# An antibody Fv against a Xenopus DUF5580 protein

A glutamate next to the last residue of the target sits between two antibody arginines, one from each chain of the starting Fv. The target is a DUF5580 domain-containing protein from Xenopus laevis, and the site is mostly helical. All structures and effects described here are a model's predictions, untested at the bench.

Target sequence: MCQPQRNIRPASEPVLHHSKQSSSIDQETWIDRFKKLENALQLCQIENSGMVEKEKAKCLIHNYNLIYNLSISPVKITEALQKFSSGQNAQLDPILLYLKEL

Starting design: VH: QVQLVQSGAEVKKPGASVKVSCKASGYTYGYDLITWVRQAPGQGLEWMGWIFLNTDLTNYAQRLQGRVTMTTDTSTSTAYMELRSLRSDDTAVYYCARRPASYSSRSRGYPEPWGQGTLVTVSS VL: DIQMTQSPSSLSASVGDRVTITCRASQSISDELNWYQQKPGKAPKLLISAASNLASGVPSRFSGSGSGTDFTLTISSLQPDDFATYYCQQGYSPPRTFGQGTKLEIK

Structure prediction before any mutation:
């Protein structure tokens, strides 16, 4: 069972200055960070079924949301897992599409 | 071979409501995302929002919030868009478009196909 | 909201010409850009997704490039069937805004 992220400490505080945060020239985008979640869930799918165990999906989505600063509402994550699950397994594709389209 | 067939043209008075239907055929089960886009005469395309087919999950453009409601009918694989308190500047062709719930890194789930469009004319 | 600005607003060209249309986003959208073709009285038709991926059934004379904020649609040898209005759309965040359009007319 995936544990929620606890006791994780930032490796270091960013040394970033104001200038890069006020412009559109930053190269790491929200989509680039979201792709990390996509890849993690794809790797966790059950035997290429397009399904992931629901509790594992829940842990991965919430952890990646925090670690990669995806700013996805926890309520929306819960809704996705409720709407796109069958029993103990979650459907990967509609969940990813929903979260990306928020 | 998904096809989207929309309801026919409508003429409305200001203050009325309109409900446009979008029936998906050739794919009767799934969680495809149905996007609504409108186009005023001589103007560009305006994104209105989306609903996942066969769910109550929606997202609306902020400027339409409070006036728009999107719903589905699971038994007929039909999405609906209702726009209330109509104004003359709501005159437009209203399109639905499908985004497959088959997400892959290659396709990114882009909209295809589009419905034929529904002209809604709001005049006094 | 992410603003999408197309250039030019209209363009006259002859069959066989190479045509380039640009689209600029008000912030980085990575490669999340789609191109559509629309003919009068018809629904838009998807040409390009994810900046450069040619949609099924679209002729190879169409190509797209770019990432970040600046994107281009290129028609390498214009055909009579290509006279239409072209729209870009960002797929990065809601609202999924469109550019204002580029009308391509026969010279």
């Amino acid at each position: 069972m995936c544990q929620p992220q606890r006791n994780i400490r930032p490796a270091s505080e960013p040394v970033l200055h104001h200038s890069k945060q006020s412009s559109s020239i930053d190269q790491e985008t929200w989509i680039d960070r979201f792709k990390k979640l996509e890849n993690a869930l794809q790797l966790c799918q059950i035997e290429n079924s397009g399904m992931v165990e629901k509790e594992k999906a829940k842990c991965l989505i919430h952890n990646y949301n925090l670690i990669y600063n995806l700013s996805i509402s926890p309520v929306k994550i819960t809704e996705a897992l409720q709407k796109f699950s069958s029993g103990q397994n979650a459907q990967l594709d509609p969940i990813l599409l929903y979260l990306k389209e928020l | 071979q998904v096809q989207l067939v929309q309801s026919g043209a409508e003429v409305k008075k200001p203050g009325a409501s309109v409900k446009v239907s979008c029936k998906a055929s050739g794919y009767t089960y799934g969680y495809d995302l149905i996007t609504w886009v409108r186009q005023a005469p001589g103007q560009g395309l305006e994104w209105m929002g989306w609903i996942f087919l066969n769910t109550d999950l929606t997202n609306y453009a902020q400027r339409l919030q409070g006036r728009v409601t999107m719903t589905t009918d699971t038994s007929t694989s039909t999405a609906y868009m209702e726009l209330r308190s109509l104004r003359s500047d709501d005159t437009a062709v209203y399109y639905c478009a499908r985004r497959p719930a088959s997400y892959s890194s290659r396709s990114r789930g882009y909209p295809e196909p589009w419905g034929q469009g529904t002209l809604v004319t709001v005049s006094s | 909201d992410i603003q999408m600005t197309q250039s030019p607003s209209s363009l006259s060209a002859s069959v066989g010409d190479r045509v380039t249309i640009t689209c600029r986003a008000s912030q980085s959208i990575s490669d999340e850009l789609n191109w559509y073709q629309q003919k009068p009285g018809k629904a838009p038709k998807l040409l390009i997704s994810a900046a450069s991926n040619l949609a099924s059934g679209v002729p190879s004379r169409f190509s797209g490039s770019g990432s970040g904020t600046d994107f281009t649609l290129t028609i390498s040898s214009l055909q009579p069937d290509d006279f239409a209005t072209y729209y870009c759309q960002q797929g990065y965040s809601p609202p999924r805004t469109f550019g204002q359009g580029t009308k391509l007319e026969i010279k």

Antibody residues carry H: or L: for the heavy or light chain and are numbered sequentially, not by an antibody scheme. Target residues have no prefix. Each variant is made from, and compared with, the template, the best design so far.

## 1. L:Ser30Gly

L:Ser30Gly, in CDR-L1, is predicted to be harmless. Serine rests against Thr29, whereas glycine only grazes it, and H:Ala101 picks up Pro94. The serine contact seems dispensable, but the starting design remains the template.

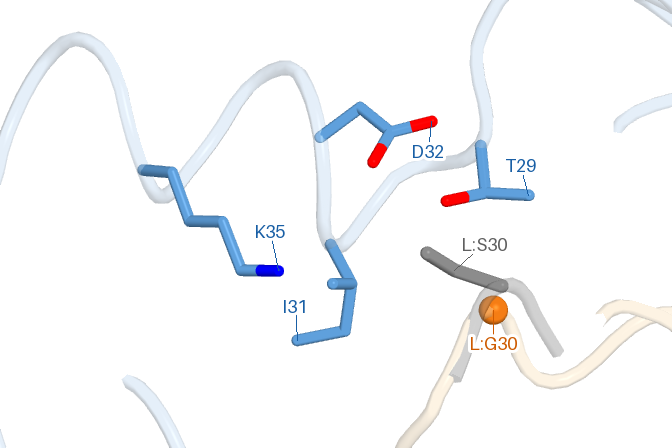
L:Ser30Gly near Thr29 and Ile31, with the old side chain gray, the new one orange and target residues blue. Only one of the repeated predictions is pictured each time, with dashes for its possible hydrogen bonds; the text goes by what most predictions agree on, which may be fewer bonds.

## 2. H:Leu33Ile

H:Leu33Ile, in CDR-H1, gives a predicted loss. Both isomers lie against Glu101, but the pose shifts and H:Trp50 loses its hydrogen bond to the Glu101 backbone. Branching closer to the main chain may fit poorly here.

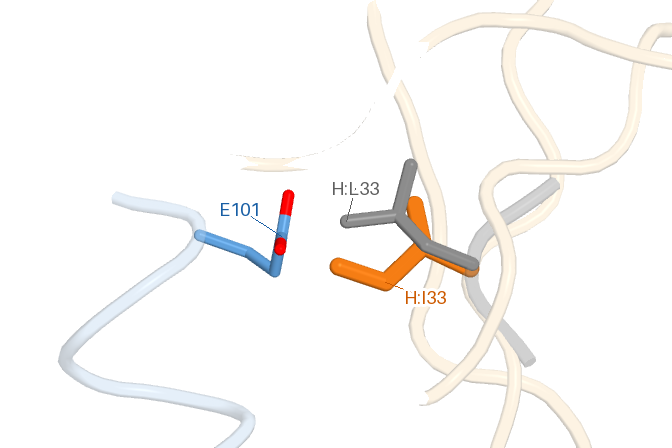
H:Leu33Ile beside Glu101, with the old binder superposed on the new pose.

## 3. L:Tyr92Val

L:Tyr92Val, in CDR-L3, leaves predicted binding about level and is not kept. Tyrosine covers Thr29, Trp30 and Ile31 and hydrogen-bonds to the Trp30 backbone, while valine reaches only Ile31. A new salt bridge from L:Asp31 to Lys35 may compensate.

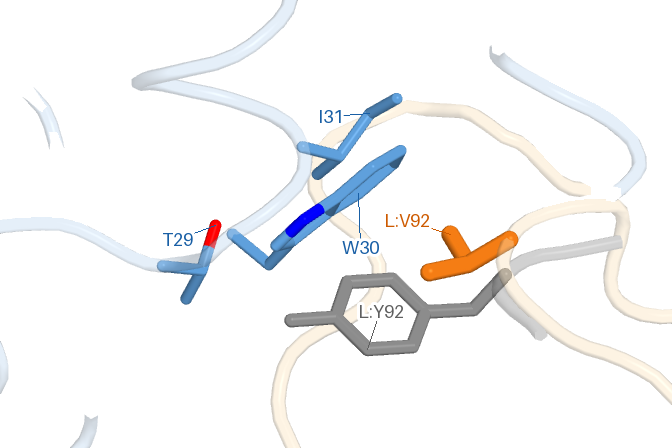
L:Tyr92Val with Thr29, Trp30 and Ile31.

## 4. H:Tyr103Asn

H:Tyr103Asn, in CDR-H3, is predicted to be neutral, so the template stands. Tyrosine hydrogen-bonds to Glu38 and lies across Asp93, Leu96, Leu97 and Lys100; asparagine merely brushes Asp93. H:Ala101 gains Pro94, but the contacts do not explain why so much can go at so little cost.

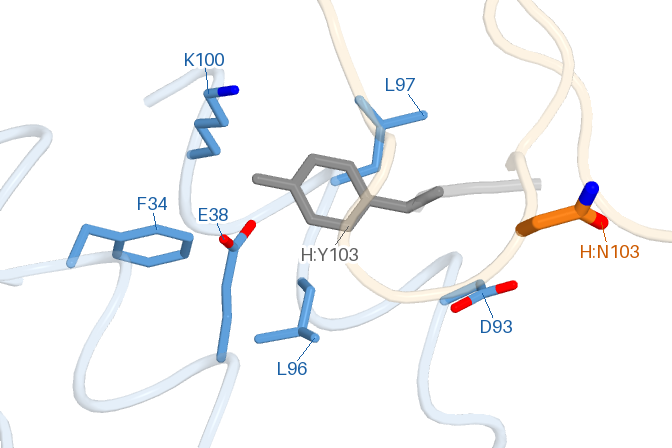
H:Tyr103Asn among Glu38, Asp93, Leu97 and Lys100.

## 5. H:Ser104Gly

With H:Ser104Gly in CDR-H3, the Fv is predicted to bind more tightly, and this becomes the template. Neither residue holds a lasting contact with the target. H:Ala101 meets Pro94, while some contacts lapse, including H:Tyr103 against Asp93 and the H:Trp50 hydrogen bond. Glycine may allow the loop a more comfortable conformation.

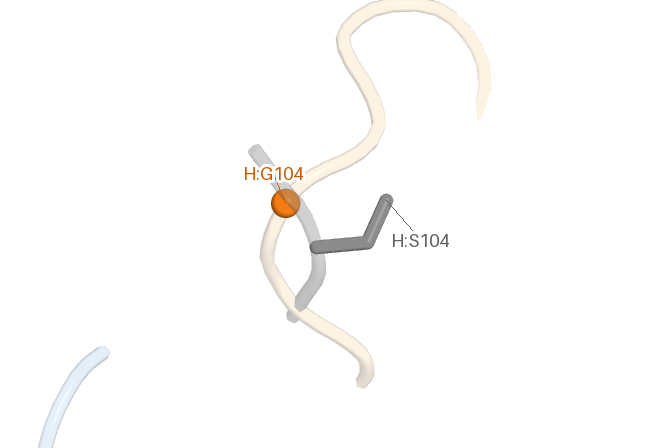
H:Ser104Gly, with no target residue near enough to draw.

## 6. H:Leu57Ala and H:Arg106Ser

Pairing H:Leu57Ala in CDR-H2 with H:Arg106Ser in CDR-H3 brings a large predicted loss. Leucine spans Glu79, Lys83, Phe84 and Tyr98, but alanine retains only Lys83 and Tyr98. Neither residue at H:106 engages the target steadily. Lost hydrophobic packing is a plausible cause, although the two replacements cannot be separated.

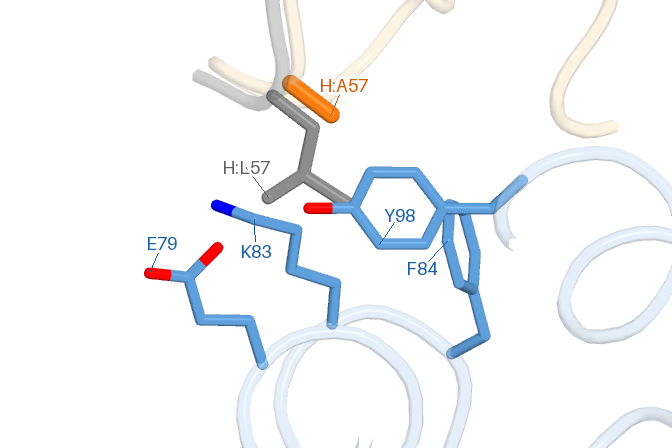
H:Leu57Ala facing Glu79, Lys83, Phe84 and Tyr98.

## 7. H:Tyr103Leu and L:Tyr92Trp

H:Tyr103Leu and L:Tyr92Trp together are predicted to diminish binding. In this template H:Tyr103 only skims Asp93 and Lys100, and leucine gives up even that. Tryptophan settles against Trp30, but without the tyrosine's hydrogen bond to that backbone or its packing with Thr29 and Ile31. Either change could be responsible.

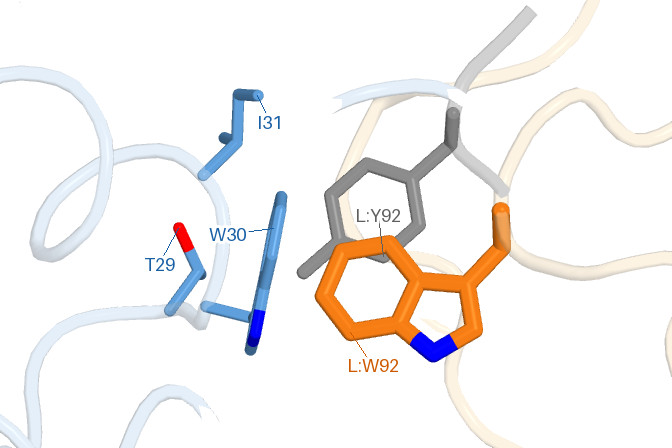
L:Tyr92Trp alongside Thr29, Trp30 and Ile31.

## 8. H:Phe52Leu and H:Leu57Ile

The CDR-H2 pair H:Phe52Leu and H:Leu57Ile makes the Fv far less likely to bind, by the model. No reliable pose emerges. In the template, phenylalanine lies against Phe84, Leu97 and Tyr98, and leucine shares both aromatic partners. Since the replacements remain hydrophobic, this patch probably demands a particular shape as well.

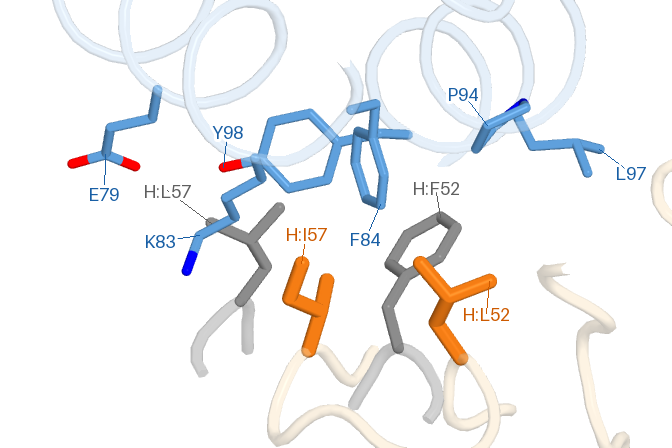
H:Phe52Leu and H:Leu57Ile with Lys83, Phe84, Leu97 and Tyr98.

## 9. H:Leu33Tyr and H:Asp56Tyr

H:Leu33Tyr with H:Asp56Tyr, in CDR-H2, is predicted to be very harmful. The model cannot place this Fv with confidence. One tyrosine may crowd the space beside Glu101 that leucine occupied, and the other removes the carboxylate that paired with Lys83.

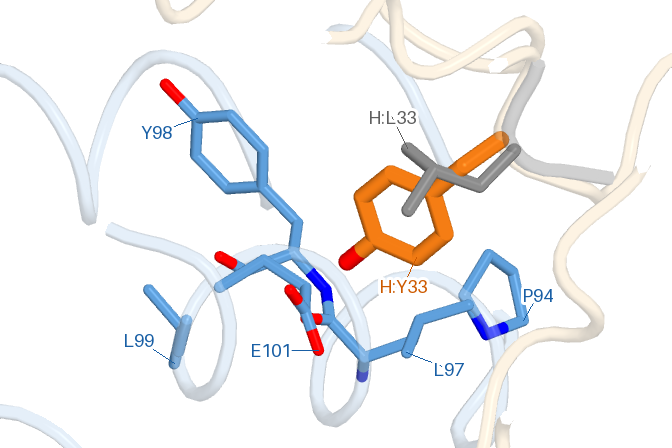
H:Leu33Tyr laid onto the template's pose, near Leu97, Tyr98 and Glu101.

## 10. H:Leu33Asp and H:Leu57Pro

A variant carrying H:Leu33Asp and H:Leu57Pro is predicted to bind much more weakly. Its pose is uncertain, so only the old contacts guide us. Aspartate would bring negative charge up to Glu101, and proline could distort CDR-H2 while surrendering leucine's reach to Phe84 and Tyr98.

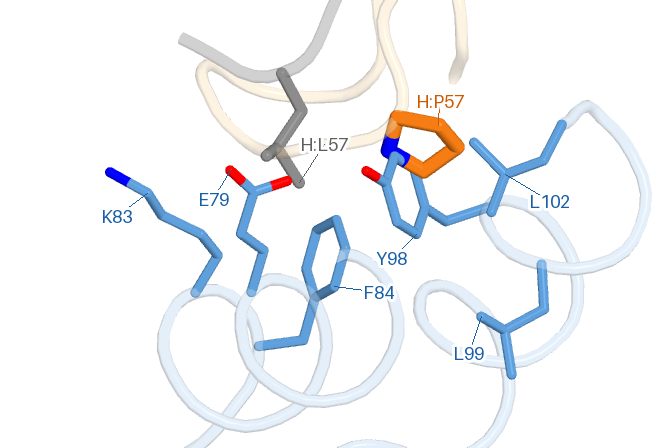
H:Leu57Pro superposed on the template's pose, near Lys83, Phe84 and Tyr98.

## 11. H:Tyr31Leu and H:Ser102Gly

H:Tyr31Leu in CDR-H1 and H:Ser102Gly in CDR-H3 produce a large predicted loss. Leucine keeps the tyrosine's contacts with Phe84 and Pro94 but not Gln91; glycine, like serine, hardly reaches Asp93. These modest changes do not account for the size of the effect. Losing the flat ring or loosening the loop might contribute.

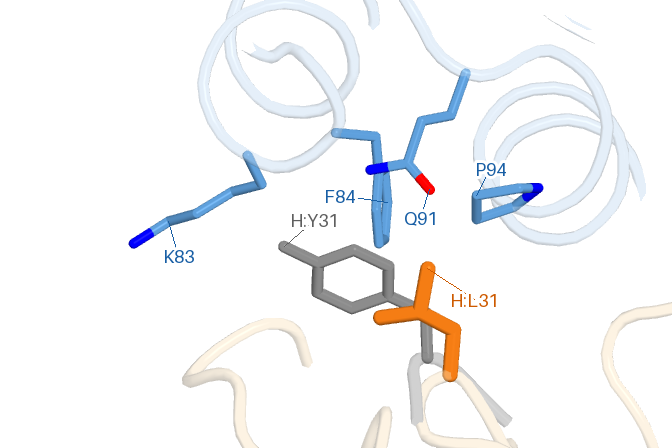
H:Tyr31Leu with Phe84, Gln91 and Pro94.

## 12. H:Pro100Phe and H:Ser102His

Within CDR-H3, H:Pro100Phe plus H:Ser102His is predicted to be harmful. Before and after, these positions make only glancing contact with Leu97 and Asp93, respectively. The extra bulk adds no firm packing of its own, and removing proline may cost the loop a useful restraint.

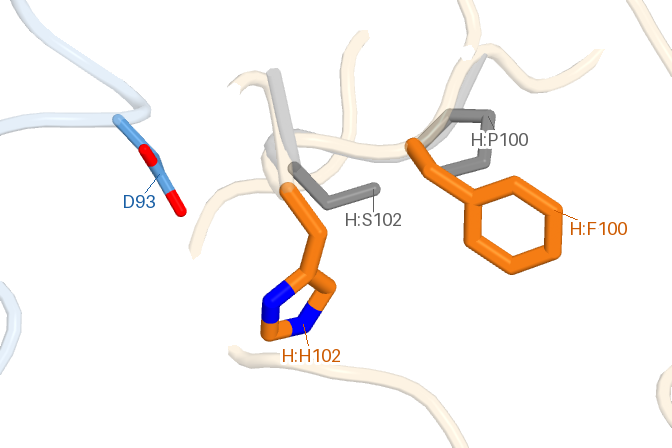
H:Pro100Phe and H:Ser102His near Asp93.

## 13. H:Tyr31Arg

H:Tyr31Arg alone is predicted to diminish binding. Like leucine earlier, arginine retains Phe84 and Pro94 and loses Gln91. An aromatic ring probably suits this largely nonpolar surface better than either a branched or a long charged side chain.

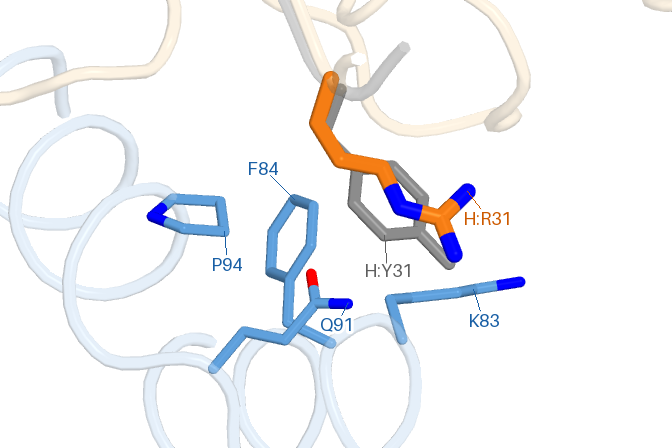
H:Tyr31Arg beside Lys83, Phe84, Gln91 and Pro94.

## 14. H:Phe52Asn and H:Asn59Gly

With H:Phe52Asn and H:Asn59Gly in CDR-H2, the model finds binding far less likely. It offers no dependable pose. H:Asn59 only brushes Glu101 and Leu102 in the template, so I suspect the loss of the ring against Phe84, Leu97 and Tyr98. Variant 8 agrees, though neither isolates H:Phe52.

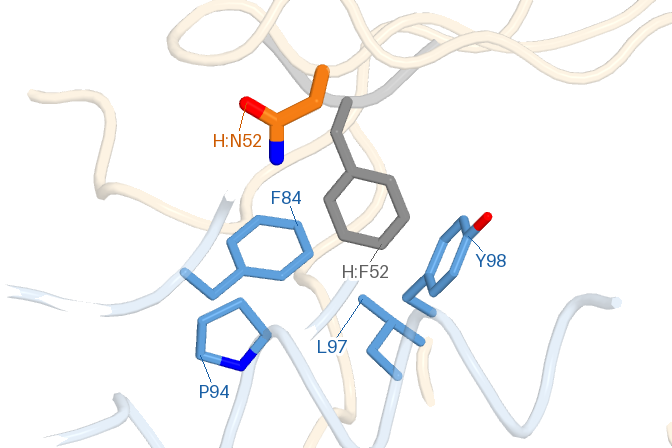
H:Phe52Asn laid onto the template's pose, facing Phe84, Leu97 and Tyr98.

## 15. H:Ser102Leu and H:Ser105Arg

H:Ser102Leu and H:Ser105Arg, in CDR-H3, are predicted to boost binding, and both enter the template. Leucine adds a light touch on Leu97 to the one on Asp93; arginine, like the serine before it, has no stable partner. Their neighbours do more: H:Tyr103 packs against Asp93 and Leu97, and H:Arg106 reaches Asp93. The pair may reseat the loop, outweighing the contacts lost by H:Tyr31 with Gln91 and Pro94 and by H:Leu33 with Glu101.

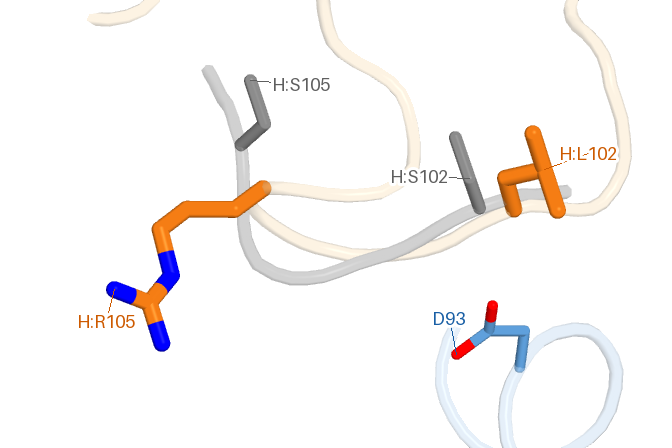
H:Ser102Leu and H:Ser105Arg near Asp93.

## 16. H:Leu57Tyr and H:Tyr103Trp

Combining H:Leu57Tyr with H:Tyr103Trp gives a steep predicted loss. The complex is no longer modelled convincingly. H:Tyr103 now nestles among Phe34, Glu38, Asp93, Leu96, Leu97 and Lys100 in the template, and H:Leu57 fits against Phe84 and Tyr98. Either site may lack room for a larger side chain.

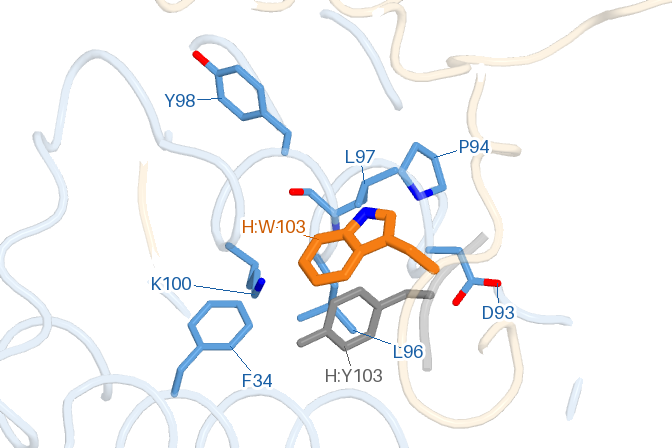
H:Tyr103Trp superposed on the template's pose, among Phe34, Asp93, Leu97 and Lys100.

## 17. L:Ala55Val

After L:Ala55Val in CDR-L2, the Fv is predicted to bind more weakly. Neither residue makes persistent contact with the target, so the effect is presumably indirect. H:Arg99 gains Leu97, but H:Arg108 approaches Lys35, where the like charges may repel.

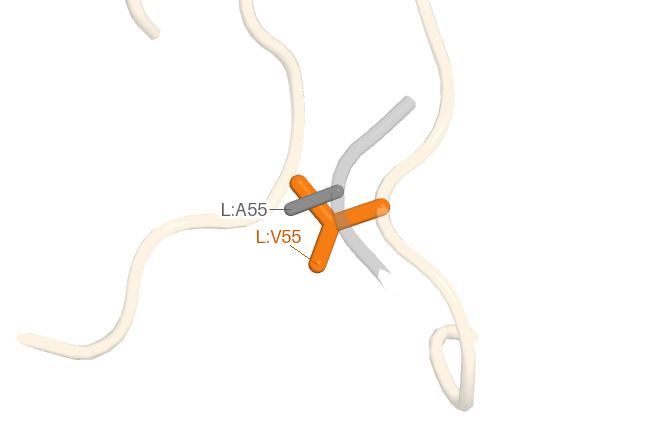
L:Ala55Val, with the old binder laid onto the new pose and no target residue close enough to draw.

## 18. H:Gly30Glu and H:Tyr110Leu

H:Gly30Glu in CDR-H1 and H:Tyr110Leu in CDR-H3 yield a predicted gain and are carried forward. Glutamate just reaches Gln91, where glycine had no contact, and H:Tyr31 recovers Pro94. Neither residue at H:110 has a consistent target partner. A small adjustment of either loop could explain the gain.

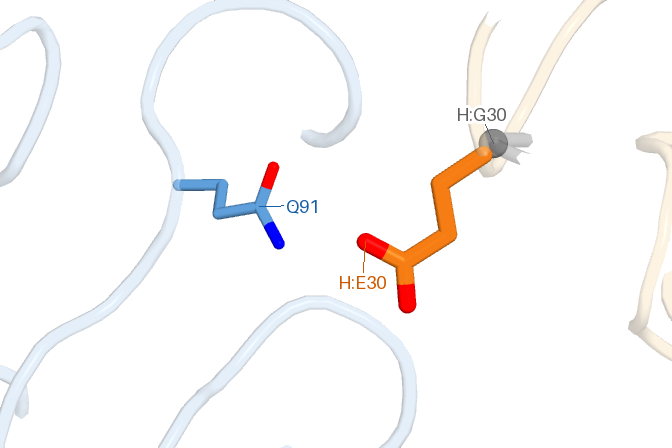
H:Gly30Glu beside Gln91.

## What the target asks of a binder

Variant 18 is the best design overall, with a confidently modelled interface and a large predicted gain over the start. It carries H:Gly30Glu, H:Ser102Leu, H:Ser104Gly, H:Ser105Arg and H:Tyr110Leu.

Final design: VH: QVQLVQSGAEVKKPGASVKVSCKASGYTYEYDLITWVRQAPGQGLEWMGWIFLNTDLTNYAQRLQGRVTMTTDTSTSTAYMELRSLRSDDTAVYYCARRPALYGRRSRGLPEPWGQGTLVTVSS VL: DIQMTQSPSSLSASVGDRVTITCRASQSISDELNWYQQKPGKAPKLLISAASNLASGVPSRFSGSGSGTDFTLTISSLQPDDFATYYCQQGYSPPRTFGQGTKLEIK

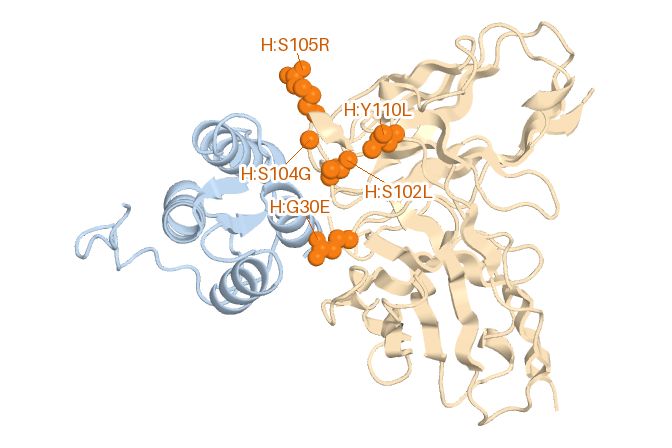
The final complex, with the target pale blue, the binder pale orange and side chains that differ from the start as orange spheres.

The predictions favor a closely fitted hydrophobic surface over Phe84, Pro94, Leu97 and Tyr98: aromatic rings at H:31, H:50 and H:52, and leucines at H:33 and H:57. Complementary charges surround it, pairing H:Asp56 with Lys83, H:Arg106 with Asp93, L:Glu32 with Lys100 and L:Arg96 with Glu101, although none is tested alone. H:Tyr103 and L:Tyr92 make broad contacts, yet each tolerates a smaller residue in the starting design.

The predicted gains come from heavy-chain loop positions with little direct contact, probably through better seating of their neighbours. The model favors exploring there while leaving the hydrophobic core intact. On evidence largely from paired replacements, it disfavors removing the rings at H:31 and H:52, reshaping the leucines at H:33 and H:57, or adding bulk where the fit is already close.